# Minibinder design against a Paracoccus polyketide cyclase

The target is a polyketide cyclase from Paracoccus.

Target sequence: MSPEARLVRDFWQAMNANDWAGVAERYLAHDFTGLWPQSAEIIDGRDQFVAVNGAFPGQGGWQFEVITLLSEGEQVVSDTRVTQLDLQIVARVITFHRIRNGLIAQQTEFWPDPYPVPEWRSGLLATDPQAARF

Starting binder: SSKEAVEELIEKYDKKFRELAEKYKKSKNFVKLVRDLGNKMVEEFYEMAKGMSEEEAEEGYRMLLRAMGLI

The two are predicted to dock like this:
């Protein structure tokens, strides 16, 4: 496992403590930027990373499980399941991490939405929630 | 319908979030106030969902999560 991949794995593991300030200090560059293309929002710096994560509902209990992690050079891509047990929230995030000097300098995140089988193809494929788990 | 009720809940809280930001976005407590309001929104949904079928509740919850950007 590359140093870059190990850094990202450790970043997601640290997120499980829900100590956003501690994660930002240990893993993010001082000039960190987060990009959310779906809403065109930008997380400008460590403080905004801490603020936006701290604003999500719940009293802690956000869990992050890396499903797949791939790296090439200074770029890492992670597929992470995100849950909050008390609120029964299940989400998924696909993140492109850019590493610089042993810290995460940029993250571009896509938050896909689960959806029911559309009617136009409802007779074409089987479903298997265990094998194709969201 | 249950969909209309969830849409009304979402609209109600969109207004509350906008008013919260207009009044408190510069407060040191703003982040906590947003989190607290989001918790209230979810709690209100769960109370509403007690009157729904399982299928209606699942669909309504998906609508809520999408509106909150939690996907």
């Amino acid at each position: 496992m590359s140093p870059e991949a190990r850094l990202v794995r450790d970043f997601w593991q640290a997120m499980n403590a829900n100590d956003w300030a501690g994660v930002a200090e240990r893993y993010l560059a001082h000039d960190f930027t987060g990009l959310w293309p779906q809403s065109a929002e930008i997380i400008d710096g460590r403080d905004q990373f801490v603020a936006v994560n701290g604003a999500f509902p719940g009293q802690g209990g956000w869990q992050f499980e890396v499903i797949t992690l791939l790296s090439e050079g200074e770029q890492v891509v992670s597929d992470t399941r995100v849950t909050q047990l008390d609120l029964q929230i299940v989400a998924r995030v696909i993140t492109f991490h850019r590493i610089r000097n042993g810290l995460i300098a940029q993250q571009t995140e896509f938050w896909p939405d689960p959806y029911p089988v559309p009617e136009w193809r409802s007779g074409l494929l089987a479903t298997d929630p265990q094998a194709a788990r969201f | 319908s249950s969909k209309e009720a969830v849409e009304e809940l979402i609209e109600k809280y969109d207004k509350k979030f906008r008013e919260l930001a207009e009044k408190y976005k510069k407060s040191k407590n703003f982040v906590k106030l947003v989190r607290d309001l989001g918790n209230k929104m979810v709690e209100e949904f769960y109370e509403m969902a007690k009157g729904m079928s399982e299928e209606e509740a699942e669909e309504g919850y998906r609508m809520l999560l999408r509106a909150m950007g939690l996907i």

All structures here are computer models, and the binding effects are predicted from them rather than measured.

## 1. Y46D+R62Y+L70R

Binder Y46 lies against target L87 and hydrogen-bonds to its backbone, R62 grazes target D113, P114 and P116, and L70 rests on target F56 and P57. In this variant, predicted recognition of the target is far poorer than in the starting design. No reliable pose emerges. Placing charges beside nonpolar target residues is a plausible cause.

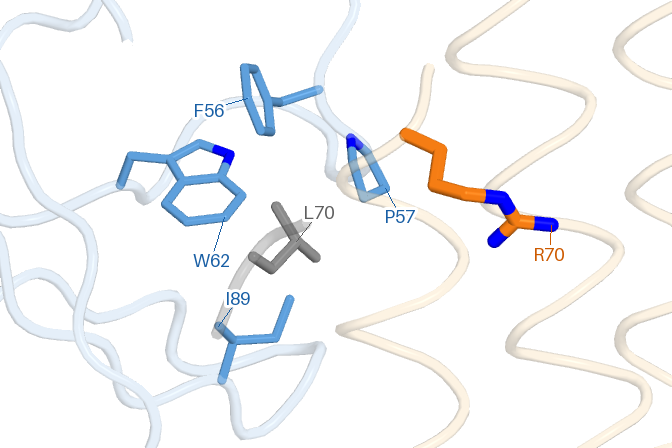
L70R overlaid on the earlier pose near target F56, P57 and I89, with the old side chain gray, the new one orange and the target blue. Only one of the repeated predictions is pictured each time, with dashes for its possible hydrogen bonds; the text follows the consensus of the predictions, so the two can differ.

## 2. V34F+R35L

Binder V34 touches target A55, while R35 contacts target A55 and F56 and hydrogen-bonds to the G54 backbone. V34F+R35L is a large predicted loss for binding. The binder's placement becomes uncertain. A leucine side chain cannot make arginine's hydrogen bond, and phenylalanine may crowd the target helix.

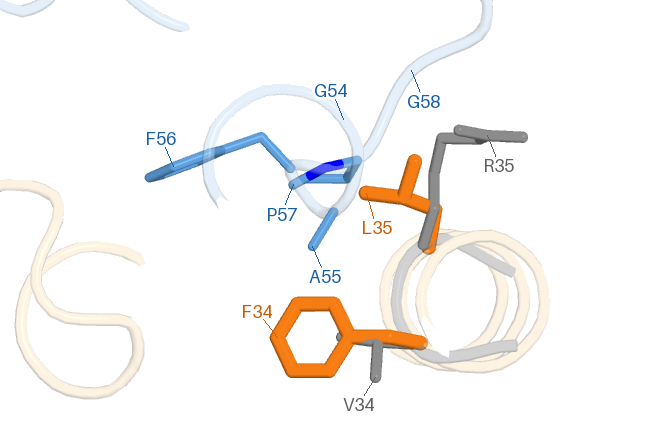
V34F+R35L overlaid on the earlier pose, beside target G54, A55 and F56.

## 3. V31N+R66N+I71K

Binder V31 sits against target A51, G54 and A55, R66 forms a salt bridge with target D113, and I71 touches target D113 and P114. The computed effect on binding, judged against the starting design, is a large reduction. Without a dependable pose, the contacts offer no explanation.

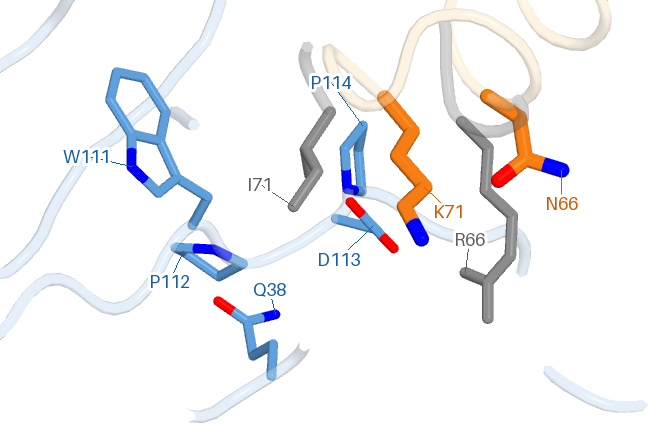
R66N+I71K near target W111, D113 and P114.

## 4. V34A+R66G+I71V

This candidate shortens binder V34, which meets target A55, along with R66 and I71, which both meet target D113. Modelled recognition of the target is much poorer. No convincing complex results, perhaps because the smaller side chains give up too much contact or because glycine weakens helix 3.

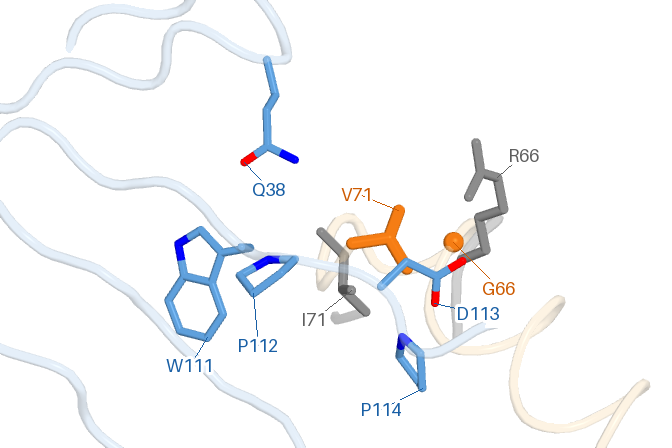
R66G+I71V near target P112, D113 and P114.

## 5. V31T+I71R

Binder V31 lies on the target helix at A51, G54 and A55, and the terminal I71 lies on target D113 and P114. V31T+I71R is a predicted gain for binding, and this becomes the best design so far.

T31 keeps valine's contacts and adds a hydrogen bond to the target A51 backbone. R71 keeps isoleucine's contacts and forms a salt bridge with target D113, which binder R66 gives up. Binder Y46 also loses its hydrogen bond, and Y61 its contact with target Q88. Either new polar interaction could account for the gain.

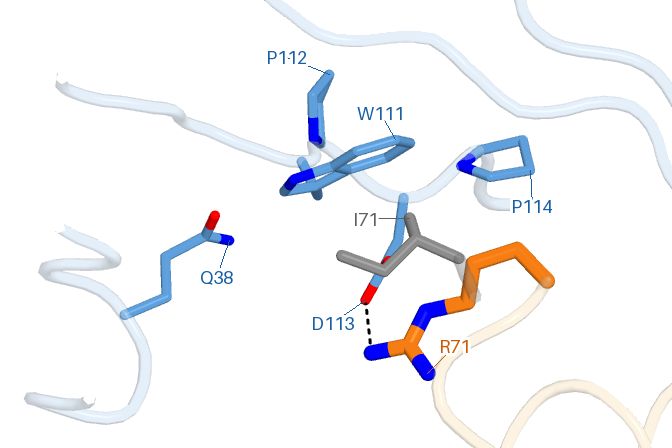
I71R beside target D113 and P114.

## 6. T31V+V34F+N39D

Binder T31 hydrogen-bonds to target A51, V34 touches target A55, and N39 rests on target P57 while bonding to the G58 backbone. The predicted effect on binding, judged against the best design so far, is a steep reduction. The pose is unresolved. V34F is shared with candidate 2, but neither candidate isolates it, and aspartate also lacks asparagine's side-chain hydrogen-bond donor.

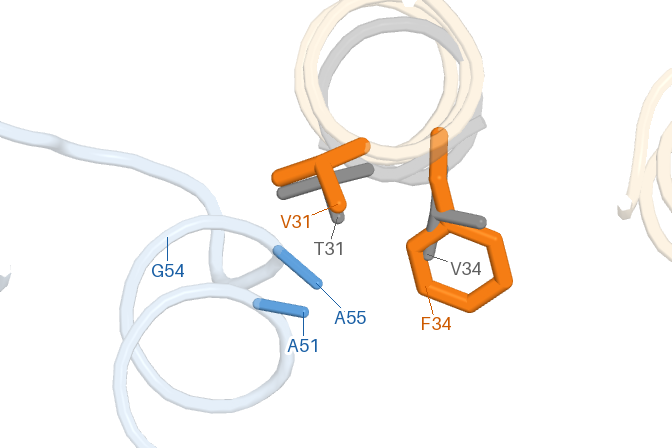
T31V+V34F facing target A51, G54 and A55.

## 7. R35H+G38L+Y61I

Binder R35 and Y61 hydrogen-bond to the target backbone at G54 and L87, respectively, and G38 only brushes target P57. In this variant, recognition of the target is expected to be far poorer. No trustworthy pose is found. The replacements may sacrifice both bonds while forcing a leucine into a narrow gap.

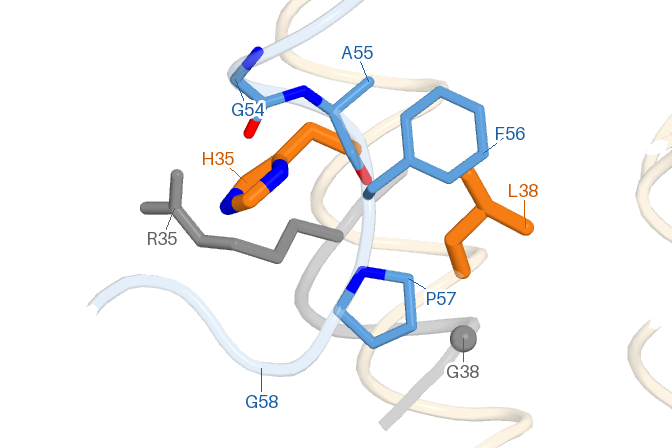
R35H+G38L along target G54 to G58.

## 8. Y61W

Binder Y61, on helix 3, leans on target L87 and hydrogen-bonds to its backbone. Y61W is a computed loss for binding. Tryptophan still touches target L87 but bonds to the Q88 backbone instead, and binder Y46 regains its bond to target L87. Tyrosine's smaller ring and terminal hydroxyl probably fit this spot better.

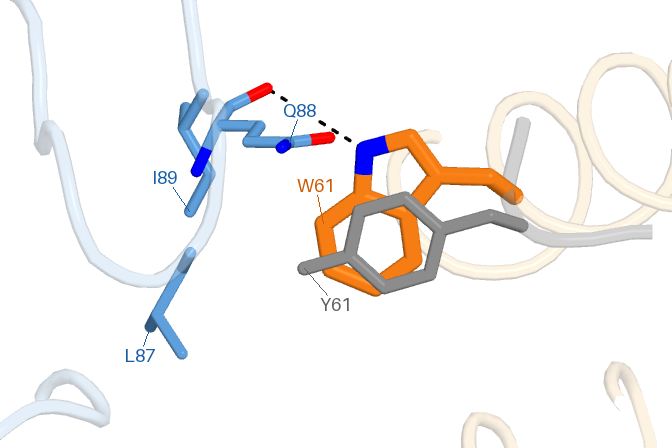
Y61W beside target L87, Q88 and I89.

## 9. Y61R+R71K

Binder Y61 engages target L87, while R71 pairs with target D113 and touches P114. The modelled effect on binding, relative to the best design so far, is a reduction.

R61 shifts its contact and hydrogen bond to target Q88, and K71 retains only target P114. Binder V42 and Y46 gain contacts around target L87, but L70 leaves target P57. Keeping a positive charge does not preserve the salt bridge here, though either mutation could be responsible for the decline.

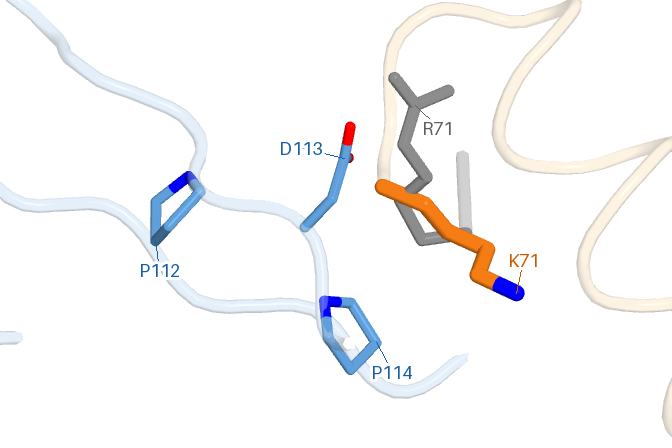
R71K beside target P112, D113 and P114.

## 10. G38S

Binder G38, on helix 2, makes only glancing contact with target P57. In the G38S variant, predicted recognition of the target is poorer. Serine now presses against that proline, so added contact alone does not help. The gap may be too tight or too nonpolar for a hydroxyl group.

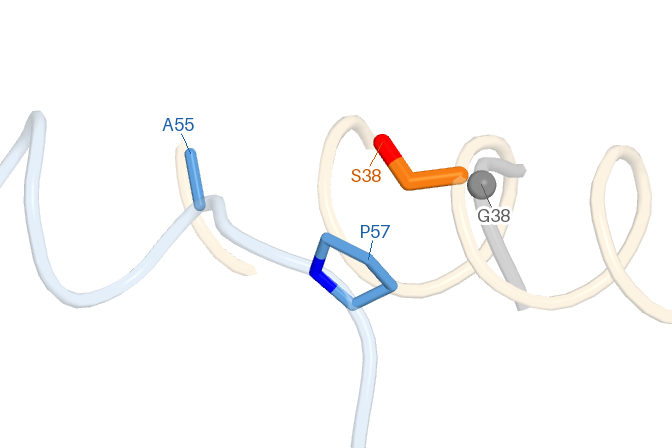
G38S near target A55 and P57.

## 11. V34N+R35F+L70I

Binder V34 and R35 touch target A55, R35 also bonds to target G54, and L70 nestles against target F56, P57 and I89. The combination is a major predicted loss for binding. Its contacts cannot be read reliably, but a polar residue at 34, a missing donor at 35 and altered branching at 70 could each contribute.

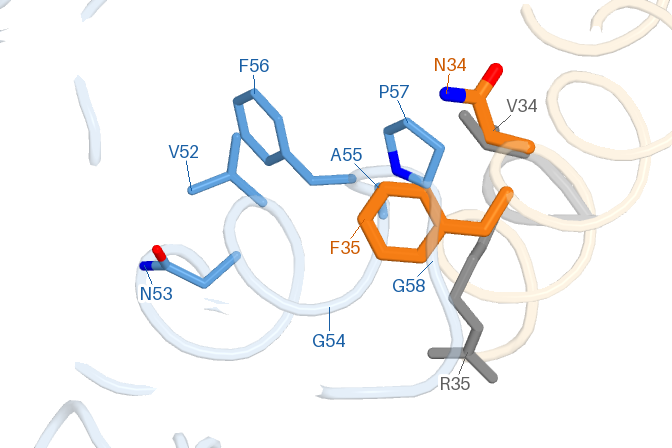
V34N+R35F overlaid on the earlier pose, along target V52 to G58.

## 12. Y46F+L65I+R71Y

Binder Y46 skims target D86, L87 and Q88, L65 rests on target I89, and R71 pairs with target D113. The expected effect on binding, judged against the best design so far, is a reduction. F46 grazes target Q88, I65 still meets target I89, and Y71 touches target D113 and P114 without a salt bridge. That missing charge pair is one possible cause.

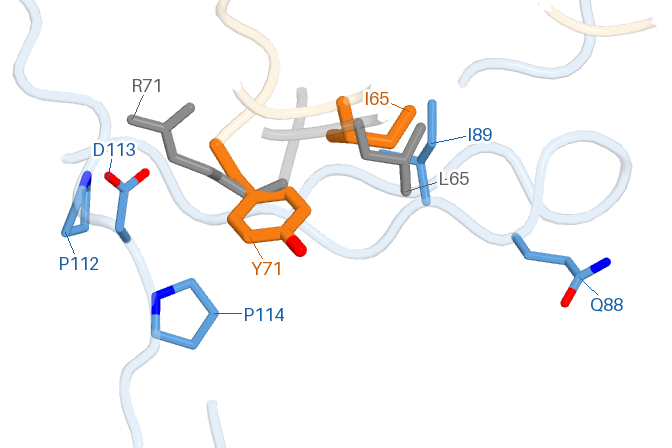
L65I+R71Y near target I89, D113 and P114.

## 13. V34I+R35Q+Y61L

Binder V34 contacts target A55, while R35 and Y61 bond to the backbone of target G54 and L87. Computed recognition of the target is far poorer in this variant. It has no well-defined pose. As in candidate 7, replacing both hydrogen-bonding residues may loosen the hold of two helices at once.

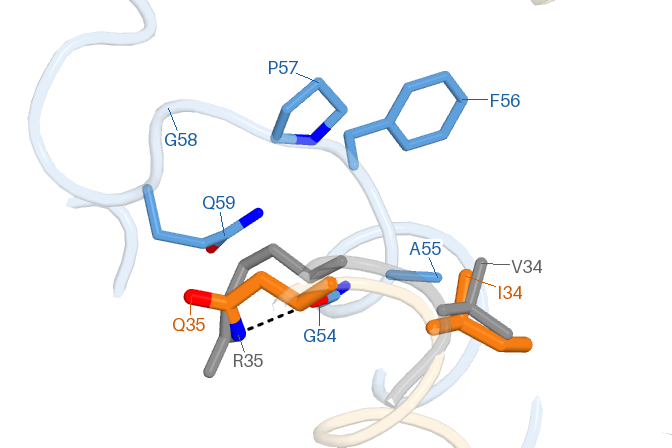
V34I+R35Q along target G54 to Q59.

## 14. N39H+L70K

Binder N39 touches target P57 and bonds to the G58 backbone, and L70 covers target F56, P57 and I89. N39H+L70K is a large loss for predicted binding. The model gives no dependable placement. As in candidate 1, a charge at position 70 probably suits the hydrophobic patch poorly, although the bulkier H39 may also matter.

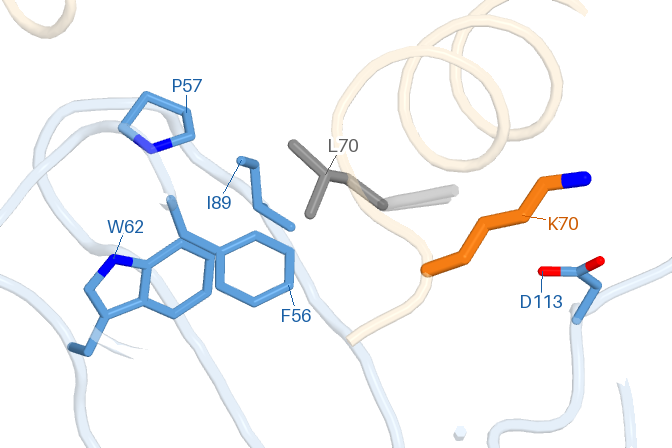
L70K near target F56, P57 and I89.

## 15. Y46R+E58K+Y61H

Binder Y46 lightly touches target D86 to Q88, E58 has no lasting target contact, and Y61 both rests on and bonds to target L87. Compared with the best design so far, the predicted effect on binding is a reduction.

R46 hydrogen-bonds to the target D86 backbone, and binder V42 gains contact with target L87. H61 keeps tyrosine's hydrogen bond but not its packing, and binder T31 loses its bond to target A51. These losses may outweigh the new contacts, and the charge reversal at 58 could also play a part.

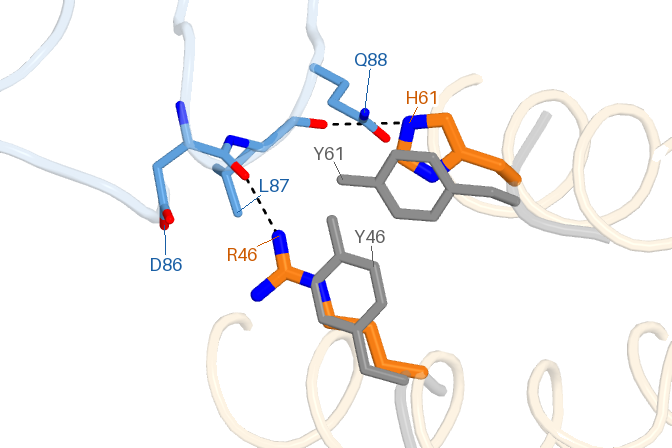
Y46R+Y61H beside target D86, L87 and Q88.

## 16. T31P+E58D+R71I

Binder T31 contacts target A51, G54 and A55 and bonds to the first of them, E58 has no steady partner on the target, and R71 pairs with target D113. In this variant, predicted recognition of the target is better, and all three mutations are carried forward.

P31 touches target A51 and A55 without a hydrogen bond, D58 remains unengaged, and the restored I71 only brushes target I89, V90 and D113. Binder M68 loses contact with target P57. The contacts do not explain the gain, though proline might help set the local shape of helix 2.

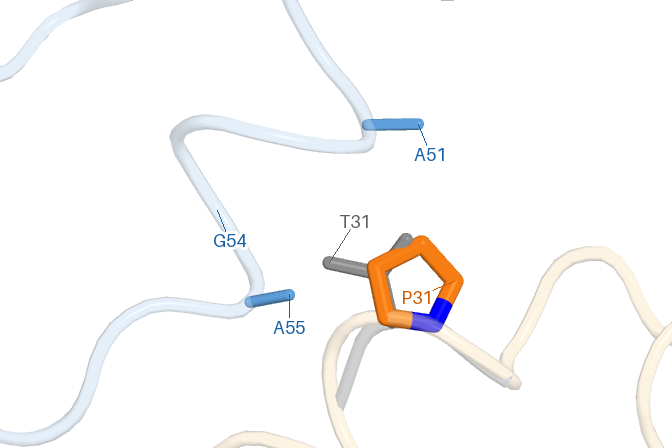
T31P facing target A51, G54 and A55.

## 17. Y46R

Binder Y46 still only skims target D86, L87 and Q88. Y46R is a modelled gain for binding and is kept. Arginine hydrogen-bonds to the target D86 backbone, and binder V42 settles against target L87. A long, flexible donor probably reaches this backbone more easily than tyrosine does. The same contacts appear in candidate 15, suggesting that its decline comes from the accompanying mutations or the different parent design.

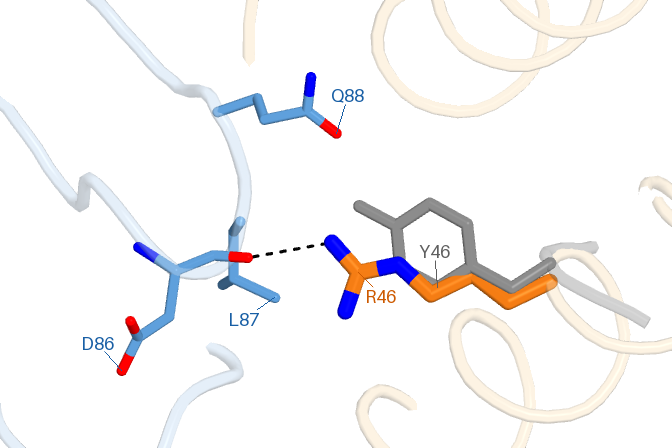
Y46R beside target D86, L87 and Q88.

## 18. Y61T+R62L+L65M

Binder Y61 bonds to target L87 and lies against L87 and Q88, R62 makes no consistent contact, and L65 rests on target I89. The computed effect on binding, judged against the best design so far, is a large reduction.

T61 has no steady contact with the target, and binder L70 loses target P57. M65 still meets target I89, while L62 and I71 gain contacts around target P114. These additions apparently fall short, and the loss of tyrosine's ring and hydroxyl is the leading suspect.

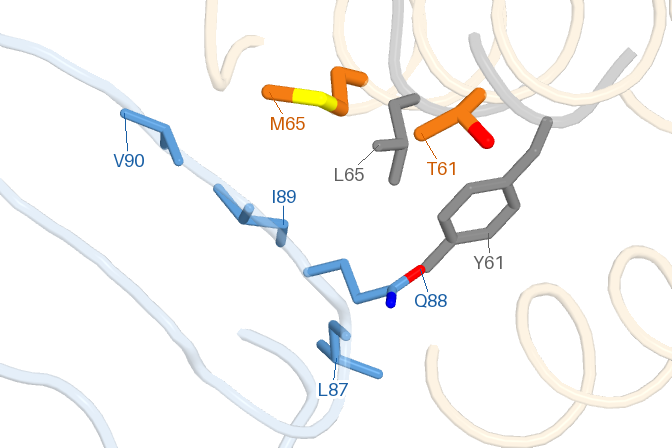
Y61T+L65M along target L87 to V90.

## Final design

The best design overall is candidate 17, which differs from the start by V31P+Y46R+E58D. It is predicted to bind far better than the starting design, and its interface is modelled with confidence.

Final binder: SSKEAVEELIEKYDKKFRELAEKYKKSKNFPKLVRDLGNKMVEEFREMAKGMSEEEADEGYRMLLRAMGLI

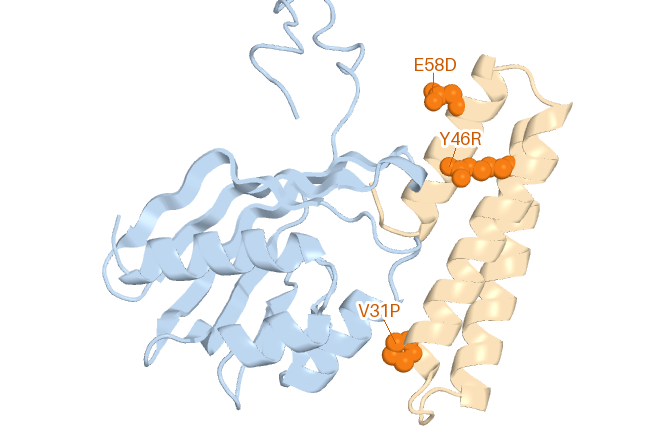
The final complex, with the target pale blue, the binder pale orange and the side chains that differ from the start as orange spheres.

## What this target wants from a binder

The predictions favor side chains that hydrogen-bond to the target's backbone: binder R35 to target G54, N39 to G58, R46 to D86 and Y61 to L87. Single mutations support arginine over tyrosine at 46 and tyrosine over tryptophan at 61, whereas the evidence for R35 and N39 comes from combined changes.

Around these bonds, the favored side chains are nonpolar. Binder P31 and V34 sit on target A55, V42 on target L87, L65 on target I89, and L70 on the target's F56, P57 and I89 patch. Glycine is preferred to serine at binder position 38, and the best design needs no salt bridge to target D113.

The predictions argue against replacing binder V34, R35, N39 or Y61, or putting a charge at 70. Every candidate that does so fares worse, although most carry other mutations too.